# An antibody Fv against a Streptomyces ubiquitin-like domain

The surface this antibody covers on a Streptomyces ubiquitin-like domain-containing protein combines a loop rich in charged and aromatic side chains with a largely hydrophobic stretch around a short helix. All structures and effects described here come from computed models of the interface, not from measurement.

Target: MSGEGDGTIQISVRSEDGHEVHFRVRSTTQMQKVMRAYCERVGSSLDAVRFLFDGERVRGYQTVGVLALVSGDTIDAMVEQVGA

Starting design: VH: EVQLQQSGTVLARPGASVKMSCEASGYTFTRAQIHWVKQRPGQGLEWIGAIVPVYRFISYIQKFKGKAKLTAVTSTTSVYMELSSLTNEDSAVYYCTLGRRGYYLAYWGQGTLVTVSA VL: EIVLTQSPVTLSVTPGDSVSLSCRASRDVYEDVHWFQQTSHESPRLLIKYASTLLSGIPSRFSGSGSGTDFTLSINSVETEDFGMYFCQQNMNFLPTFGGGTKLEIK

Backbone model:
């Protein structure tokens, strides 16, 4: 059916220093995929980074659709160096 | 501050359709995710579906596909649910609830009572 | 479909008692369990998000714990306003489900 593949959006993950990594995703994409890819790109372990959207922690099991993300949305990546 | 105001009680005959409304105030509608939940008397809560008006995203649980239809008017902060081919099993209170970006259902409307009787 | 099983179905207590309500998921839901209170003829109210995070304005006598498949809502020193229904809810994979509820009633 026409329209499949047209359901992708572009989001970004932004580090504390303002560097952004862009991802093309669809509503069914699990955030773990984005989070792992970001960490791989910047050389961090997944456990060392927390991801925030609109002030709430993003969890790997959540999908793009559950979070209601749209093109141009930015997820903040922050270093989690303390255990809180 | 955030309020969800639902339309009033509906009395309907079997086979009819009903359309109820949910109006959000005190919240920026652009990222709202409005969920609908059914509760029959003495029973638990049953999720029906959700709509994200700005993104034109709509999801239903399988049981309610074809029974419920969600629509939104983005310029007015209102969401609607239409239930078709009503039966006694549709008699319930229907809640709208505002999901903060789909994570958790933080704000609830007061409910719309639908009574289906011959 | 992820089934949430709440127990007990009914708890009868005297104000001042402390209680724990159980919610068990049919598969791993991580910490994606949220607790709601519903008092007579009112809308559900969110008490706890993500298993253990108390919502602003909710009394500190409420707390939550658990992860994976087993979750607990605790009320330390029940007050008369606490009687009613309690539901757990999960939101994995765009398919939210609710538990069947626990009724907290006065003895």
């Amino acid at each position: 059916m026409s329209g499949e593949g047209d359901g992708t959006i572009q989001i970004s993950v932004r580090s504390e220093d303002g560097h952004e990594v862009h991802f093309r995703v669809r509503s069914t994409t699990q955030m773990q995929k984005v989070m792992r890819a970001y960490c791989e790109r910047v050389g961090s372990s997944l456990d060392a980074v927390r991801f925030l959207f609109d002030g709430e922690r993003v969890r790997g099991y959540q999908t793009v659709g559950v979070l209601a993300l749209v093109s141009g949305d930015t997820i903040d990546a922050m270093v989690e160096q303390v255990g809180a | 501050e955030v309020q969800l105001q639902q339309s009033g009680t509906v009395l309907a005959r079997p086979g009819a359709s009903v359309k109820m409304s949910c109006e959000a105030s005190g919240y920026t509608f652009t990222r709202a995710q409005i969920h609908w939940v059914k509760q029959r008397p003495g029973q638990g809560l049953e999720w029906i579906g959700a709509i994200v008006p700005v993104y034109r995203f709509i999801s239903y649980i399988q049981k309610f596909k074809g029974k419920a239809k969600l629509t939104a008017v983005t310029s007015t902060t209102s969401v609607y649910m239409e239930l078709s081919s009503l039966t006694n099993e549709d008699s319930a209170v229907y809640y709208c609830t505002l999901g903060r970006r789909g994570y958790y259902l933080a704000y609830w409307g007061q409910g719309t009572l639908v009574t289906v009787s011959a | 479909e992820i089934v949430l099983t709440q127990s007990p179905v009914t708890l009868s207590v005297t104000p001042g008692d402390s209680v724990s309500l159980s919610c068990r998921a049919s598969r791993d839901v991580y910490e994606d369990v949220h607790w709601f209170q519903q008092t007579s003829h009112e809308s559900p109210r969110l008490l706890i998000k993500y298993a253990s995070t108390l919502l602003s304005g909710i009394p500190s006598r409420f707390s939550g714990s658990g992860s994976g498949t087993d979750f607990t809502l605790s009320i330390n020193s029940v007050e008369t306003e606490d009687f009613g229904m309690y539901f757990c809810q999960q939101n994995m994979n765009f398919l939210p489900t609710f538990g069947g509820g626990t009724k907290l009633e006065i003895k």

Numbering is sequential along each chain. Binder residues are labelled heavy or light, and unlabelled residues are the target's.

Initially, heavy R100 and heavy R101 pair with D54, heavy R31 with D73, light K49 with E56, and light E31 with R59. Several light-chain residues gather around Y61, while light F94 rests on V66.

## 1. Heavy Y103K

With heavy Y103K, predicted binding is weaker. The CDR-H3 tyrosine lies against E56, Q62 and L67, whereas the lysine variant cannot be placed reliably. A flexible, charged chain probably replaces the ring's broad surface poorly.

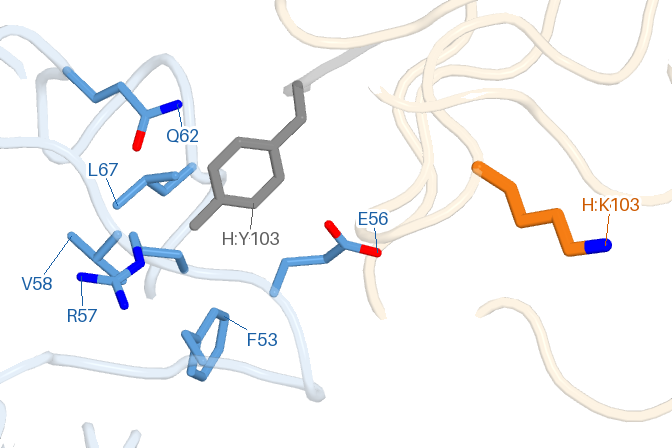
Heavy Y103K is overlaid on the earlier pose near E56, Q62 and L67, with the old side chain gray, the new orange and target residues blue. Here and below, any dashes link polar atoms that lie close in one sampled model; the discussion ignores those that don't recur across predictions.

## 2. Heavy Y104L/light E31Y

The calculation strongly disfavors heavy Y104L/light E31Y. The pair removes a CDR-H3 hydrogen bond to E56 and a CDR-L1 salt bridge to R59. The resulting pose is uncertain, and neither mutation can be blamed alone.

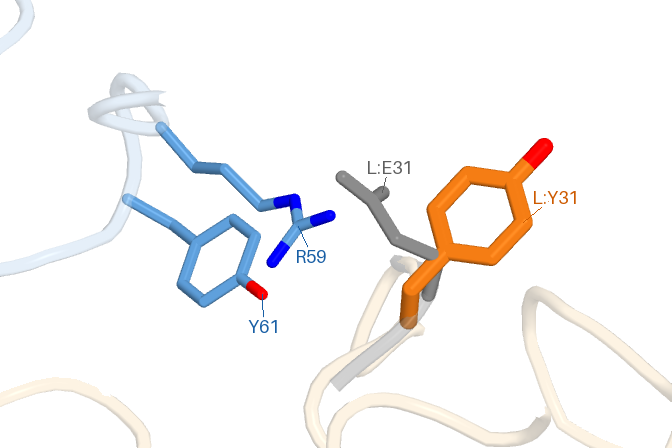
Light E31Y is shown beside R59 and Y61.

## 3. Heavy F57L

Heavy F57L strengthens predicted binding and becomes the running best. The CDR-H2 phenylalanine has no consistent contact, but leucine settles against G65 and V66, perhaps fitting the helix better. The binder shifts, giving up some packing on V70, R59 and Y61, while heavy R31 and heavy Q33 gain hydrogen bonds to the backbone of A68 and V66, respectively.

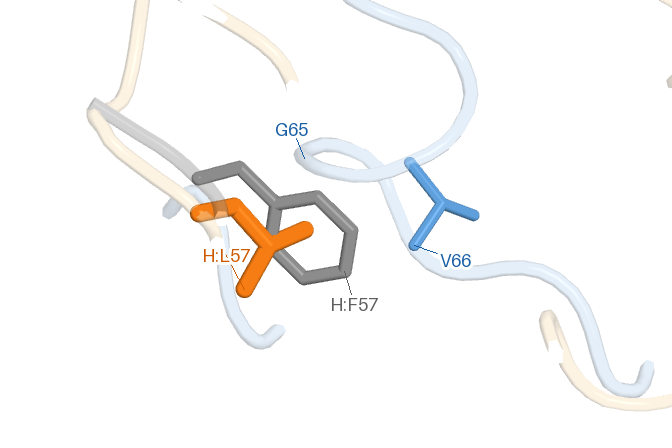
Heavy F57L is shown in the new pose beside G65 and V66.

## 4. Light D32N

Predicted binding is much weaker with light D32N. This CDR-L1 aspartate forms a salt bridge with R59 in the running best, while asparagine lies against Y61 instead. Their similar sizes suggest that the charge matters.

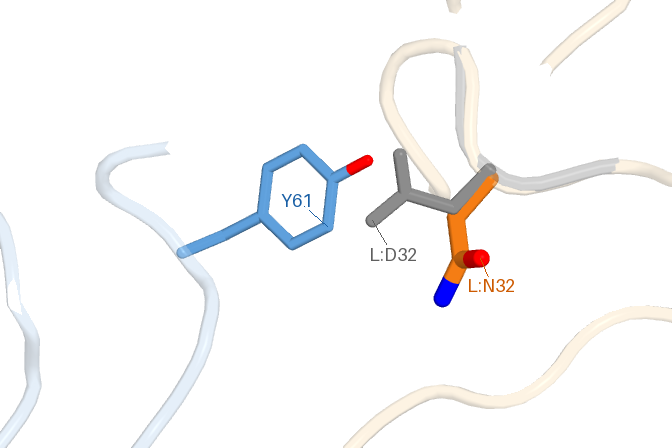
Light D32N is shown in the new pose beside Y61.

## 5. Light Y30G/D32N

Light Y30G/D32N is disfavored by the calculation. Glycine removes CDR-L1 packing on R59 and Y61, and asparagine trades the R59 salt bridge for packing and a hydrogen bond with Y61. That bond may be why the penalty is smaller than for light D32N alone.

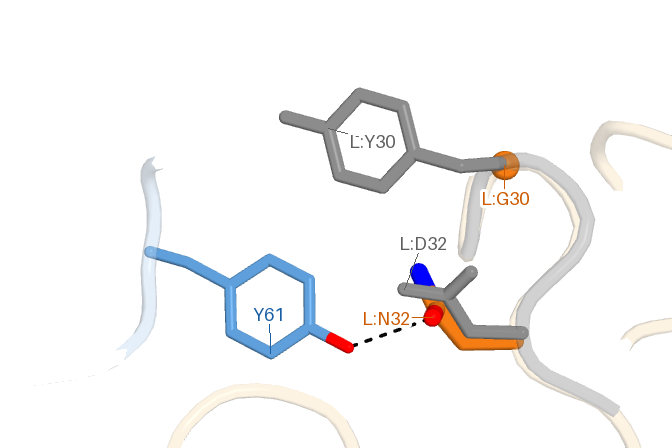
Light Y30G/D32N is shown in the new pose beside Y61.

## 6. Heavy G102R/light D32A

Heavy G102R/light D32A makes predicted binding much weaker. In a shifted pose, the CDR-H3 arginine forms salt bridges to D54 and E56, where glycine has no stable contact. Alanine meets Y61 but cannot pair with R59. Losing the aspartate may outweigh the additions, although the arginine's own effect is unknown.

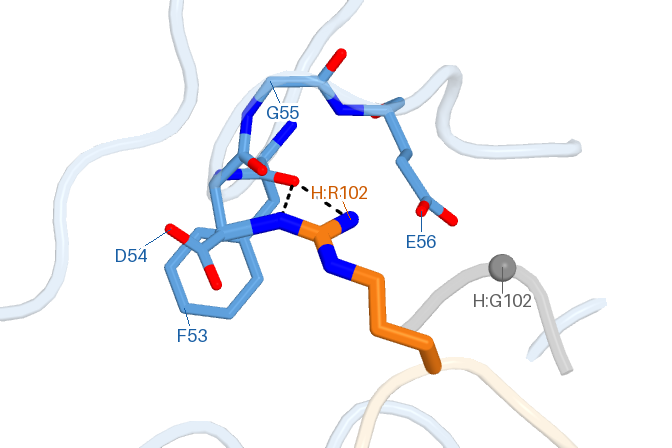
Heavy G102R is shown with F53, D54 and E56.

## 7. Heavy L57K/Y103F

Heavy L57K/Y103F leaves predicted binding about level and is not carried forward. The pose moves, and lysine only grazes G65, giving up leucine's packing on the helix. Phenylalanine keeps L67 and exchanges Q62 for F53 and E56. A ring may suffice here, or the mutations may offset each other.

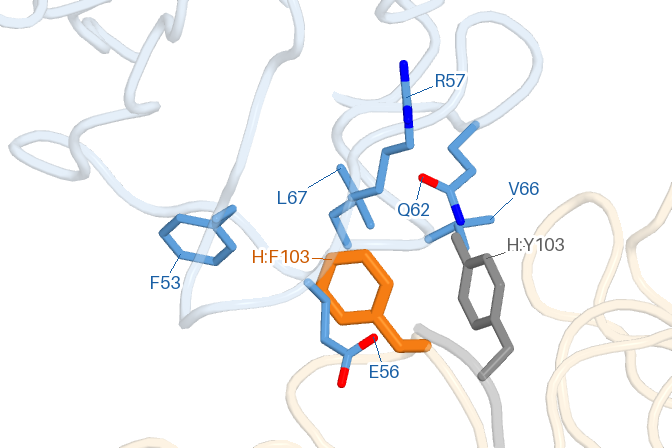
Heavy Y103F is shown with F53, E56 and L67.

## 8. Heavy Y104R

The calculation disfavors heavy Y104R. Tyrosine both covers E56 and hydrogen-bonds to it, while arginine offers a salt bridge, and contacts with A68 and V66 lapse elsewhere. Complementary charge apparently does not replace the ring and hydroxyl.

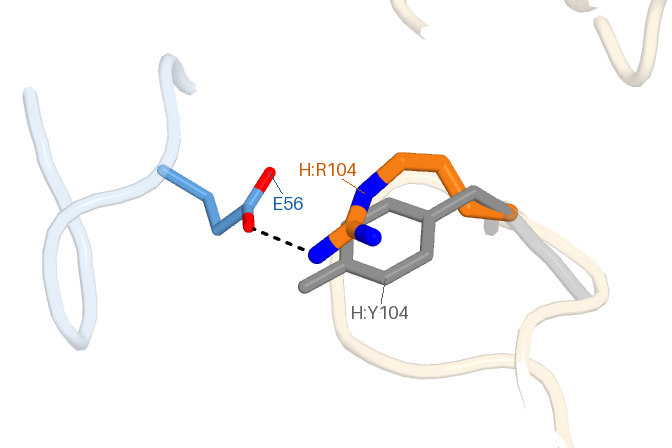
Heavy Y104R is shown beside E56.

## 9. Heavy Y104N/light Y50L

Heavy Y104N/light Y50L weakens predicted binding. The heavy tyrosine's hold on E56 disappears, as does the CDR-L2 tyrosine's faint contact there, and the binder shifts. Neither replacement engages the target consistently, plausibly because both are too short.

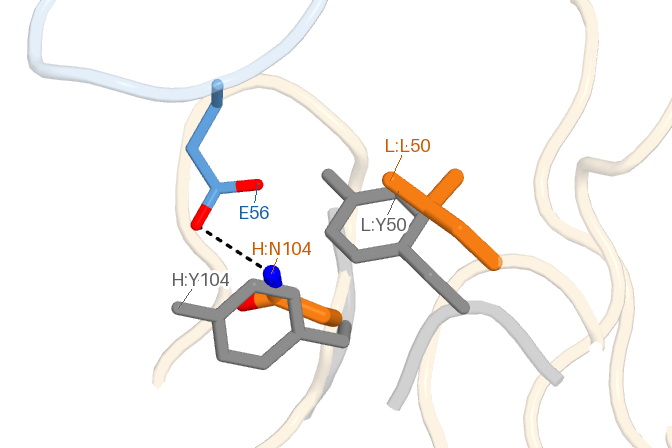
Heavy Y104N/light Y50L is shown around E56.

## 10. Light N93S

For light N93S, predicted binding is weaker. In CDR-L3, asparagine merely brushes Y61, and serine brushes Y61 and V66. These contacts explain little, so the cost may lie elsewhere, where interactions with R59, V66 and A68 rearrange.

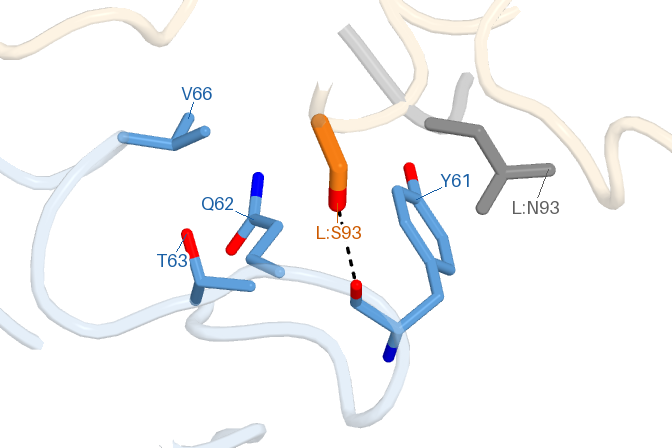
Light N93S is shown near Y61 and V66.

## 11. Light N93W

Light N93W is disfavored by the calculation. The large ring reaches T63, but as with serine, heavy L57 leaves V66, heavy R31 loses its A68 bond and light D32 its salt bridge. Asparagine may support the interface indirectly.

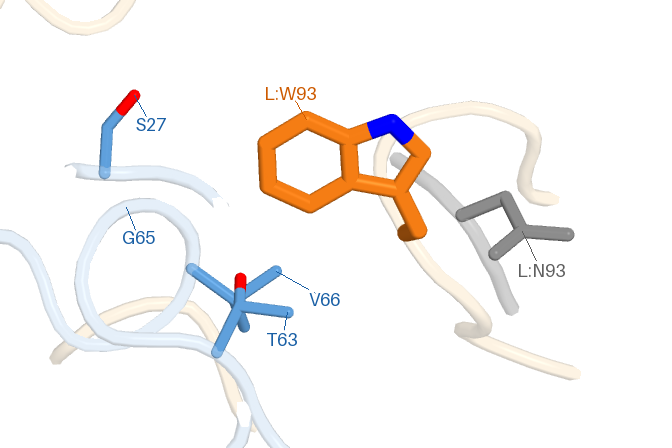
Light N93W is shown in the new pose near T63 and V66.

## 12. Light Y50K

With light Y50K, predicted binding is essentially unchanged, and the running best stands. Lysine turns a glancing contact with E56 into a salt bridge. That acid already has partners, so another may scarcely repay the cost of shedding water.

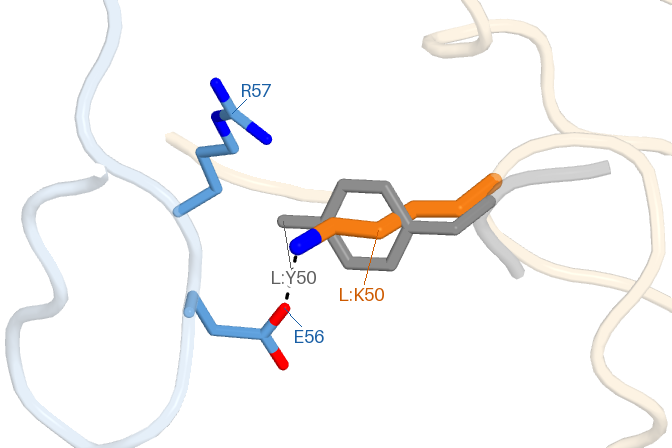
Light Y50K is shown beside E56 and R57.

## 13. Heavy R31Y

Heavy R31Y gives weaker predicted binding. The CDR-H1 arginine bonds to D73 and the A68 backbone, whereas tyrosine only skims A68, V70 and D73. Heavy R101 takes over both bonds, so lost packing on L69 and V66 may matter more.

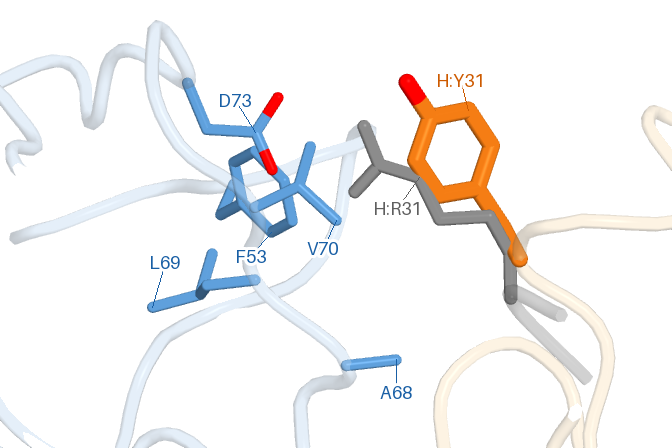
Heavy R31Y is shown with A68, V70 and D73.

## 14. Heavy Y103R

The calculation disfavors heavy Y103R. Arginine retains L67, loses Q62, and gains E56 packing and a hydrogen bond to the F53 backbone. Elsewhere, contacts with A68 and S27 disappear. Together with the lysine result, this suggests a preference for a ring over a positive charge.

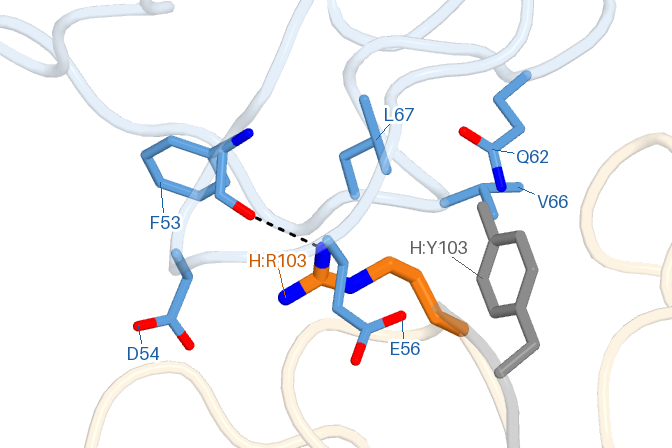
Heavy Y103R is shown with F53, E56 and L67.

## 15. Heavy R31F

Predicted binding weakens with heavy R31F. Phenylalanine cannot reproduce arginine's polar bonds and hardly reaches V70, while CDR-H2 loses packing on S27, V66 and A68. Both aromatic replacements seem to unsettle that neighboring loop.

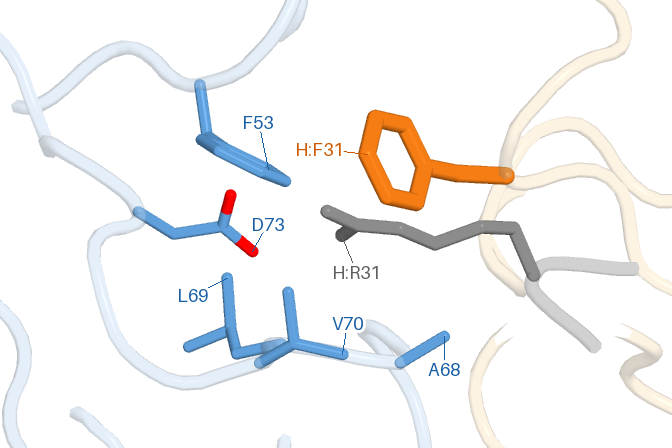
Heavy R31F is shown with A68, V70 and D73.

## 16. Light Y30Q/Y50W

Light Y30Q/Y50W is favored by the calculation and becomes the running best. Glutamine keeps the Y61 contact but releases R59, which tryptophan now covers from a position that previously only grazed E56. Light D32 exchanges its salt bridge for packing on Y61, so that bridge is evidently dispensable here. A broad indole suits arginine's flat, charged group, but neither mutation can be credited separately.

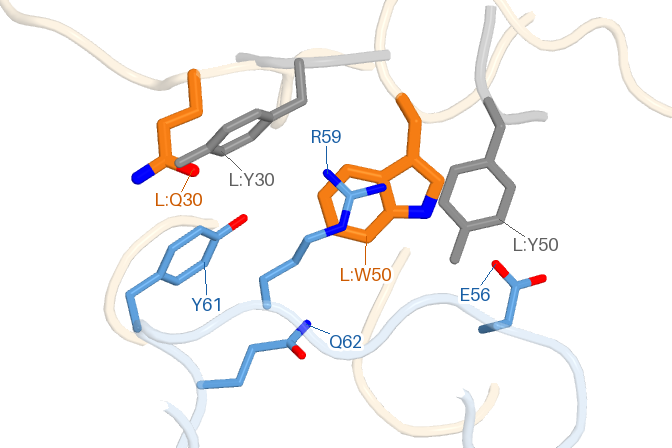
Light Y30Q/Y50W is shown with E56, R59 and Y61.

## 17. Heavy R31E

Heavy R31E makes predicted binding stronger and is kept. Glutamate gives up the bonds to A68 and D73 and sits near the like-charged D54, so its own contacts do not explain the gain. The benefit may come through heavy R101, which now lies against L67 and hydrogen-bonds to the backbone of L67 and A68.

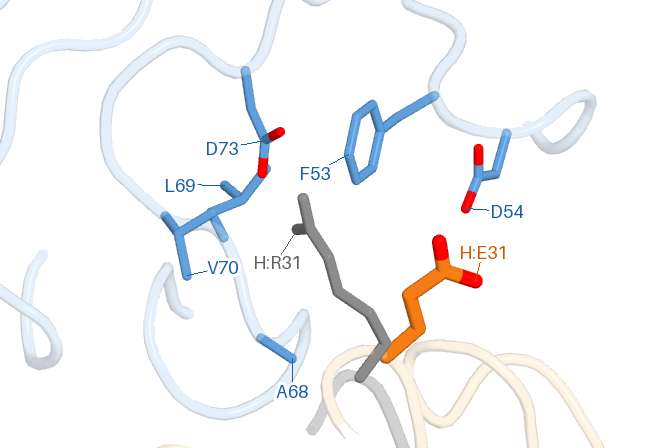
Heavy R31E is shown with D54, A68 and D73.

## The resulting interface

The best design overall carries heavy R31E/F57L and light Y30Q/Y50W. Its interface is modelled with confidence, and its predicted binding is much stronger than the starting design's.

Final design: VH: EVQLQQSGTVLARPGASVKMSCEASGYTFTEAQIHWVKQRPGQGLEWIGAIVPVYRLISYIQKFKGKAKLTAVTSTTSVYMELSSLTNEDSAVYYCTLGRRGYYLAYWGQGTLVTVSA VL: EIVLTQSPVTLSVTPGDSVSLSCRASRDVQEDVHWFQQTSHESPRLLIKWASTLLSGIPSRFSGSGSGTDFTLSINSVETEDFGMYFCQQNMNFLPTFGGGTKLEIK

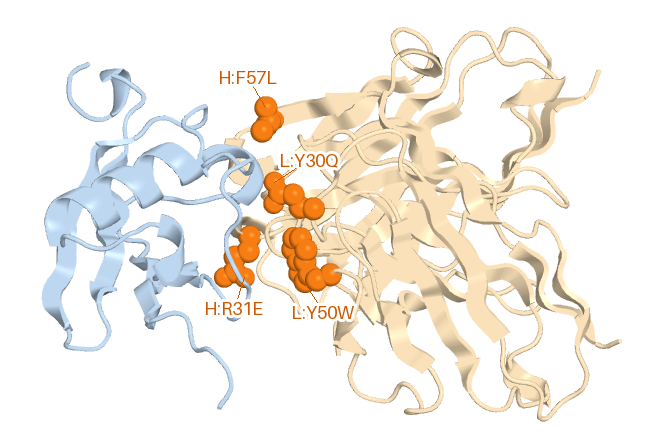
The final complex shows the target in pale blue and the binder in pale orange, with mutated side chains as orange spheres.

Along G65 to L69, the predictions favor hydrophobic packing from heavy V52, heavy V54, heavy Y55, heavy L57 and light F94. Heavy Q33, heavy Y55 and heavy R101 add hydrogen bonds to the target backbone.

On the charged loop, they favor salt bridges accompanied by rings. Heavy R101 pairs with D54, light K49 with E56, and light E31 with R59, while heavy Y103 and heavy Y104 cover E56 and light W50 covers R59. Light Q30, light D32 and light M92 surround Y61.

The calculation argues against neutralizing light D32, replacing light N93, or removing the rings at heavy 103 and heavy 104. At heavy 31 it prefers glutamate to arginine, and either to the aromatics tried. Extra positive charge near E56 brings no predicted gain in any variant, even when a new salt bridge forms.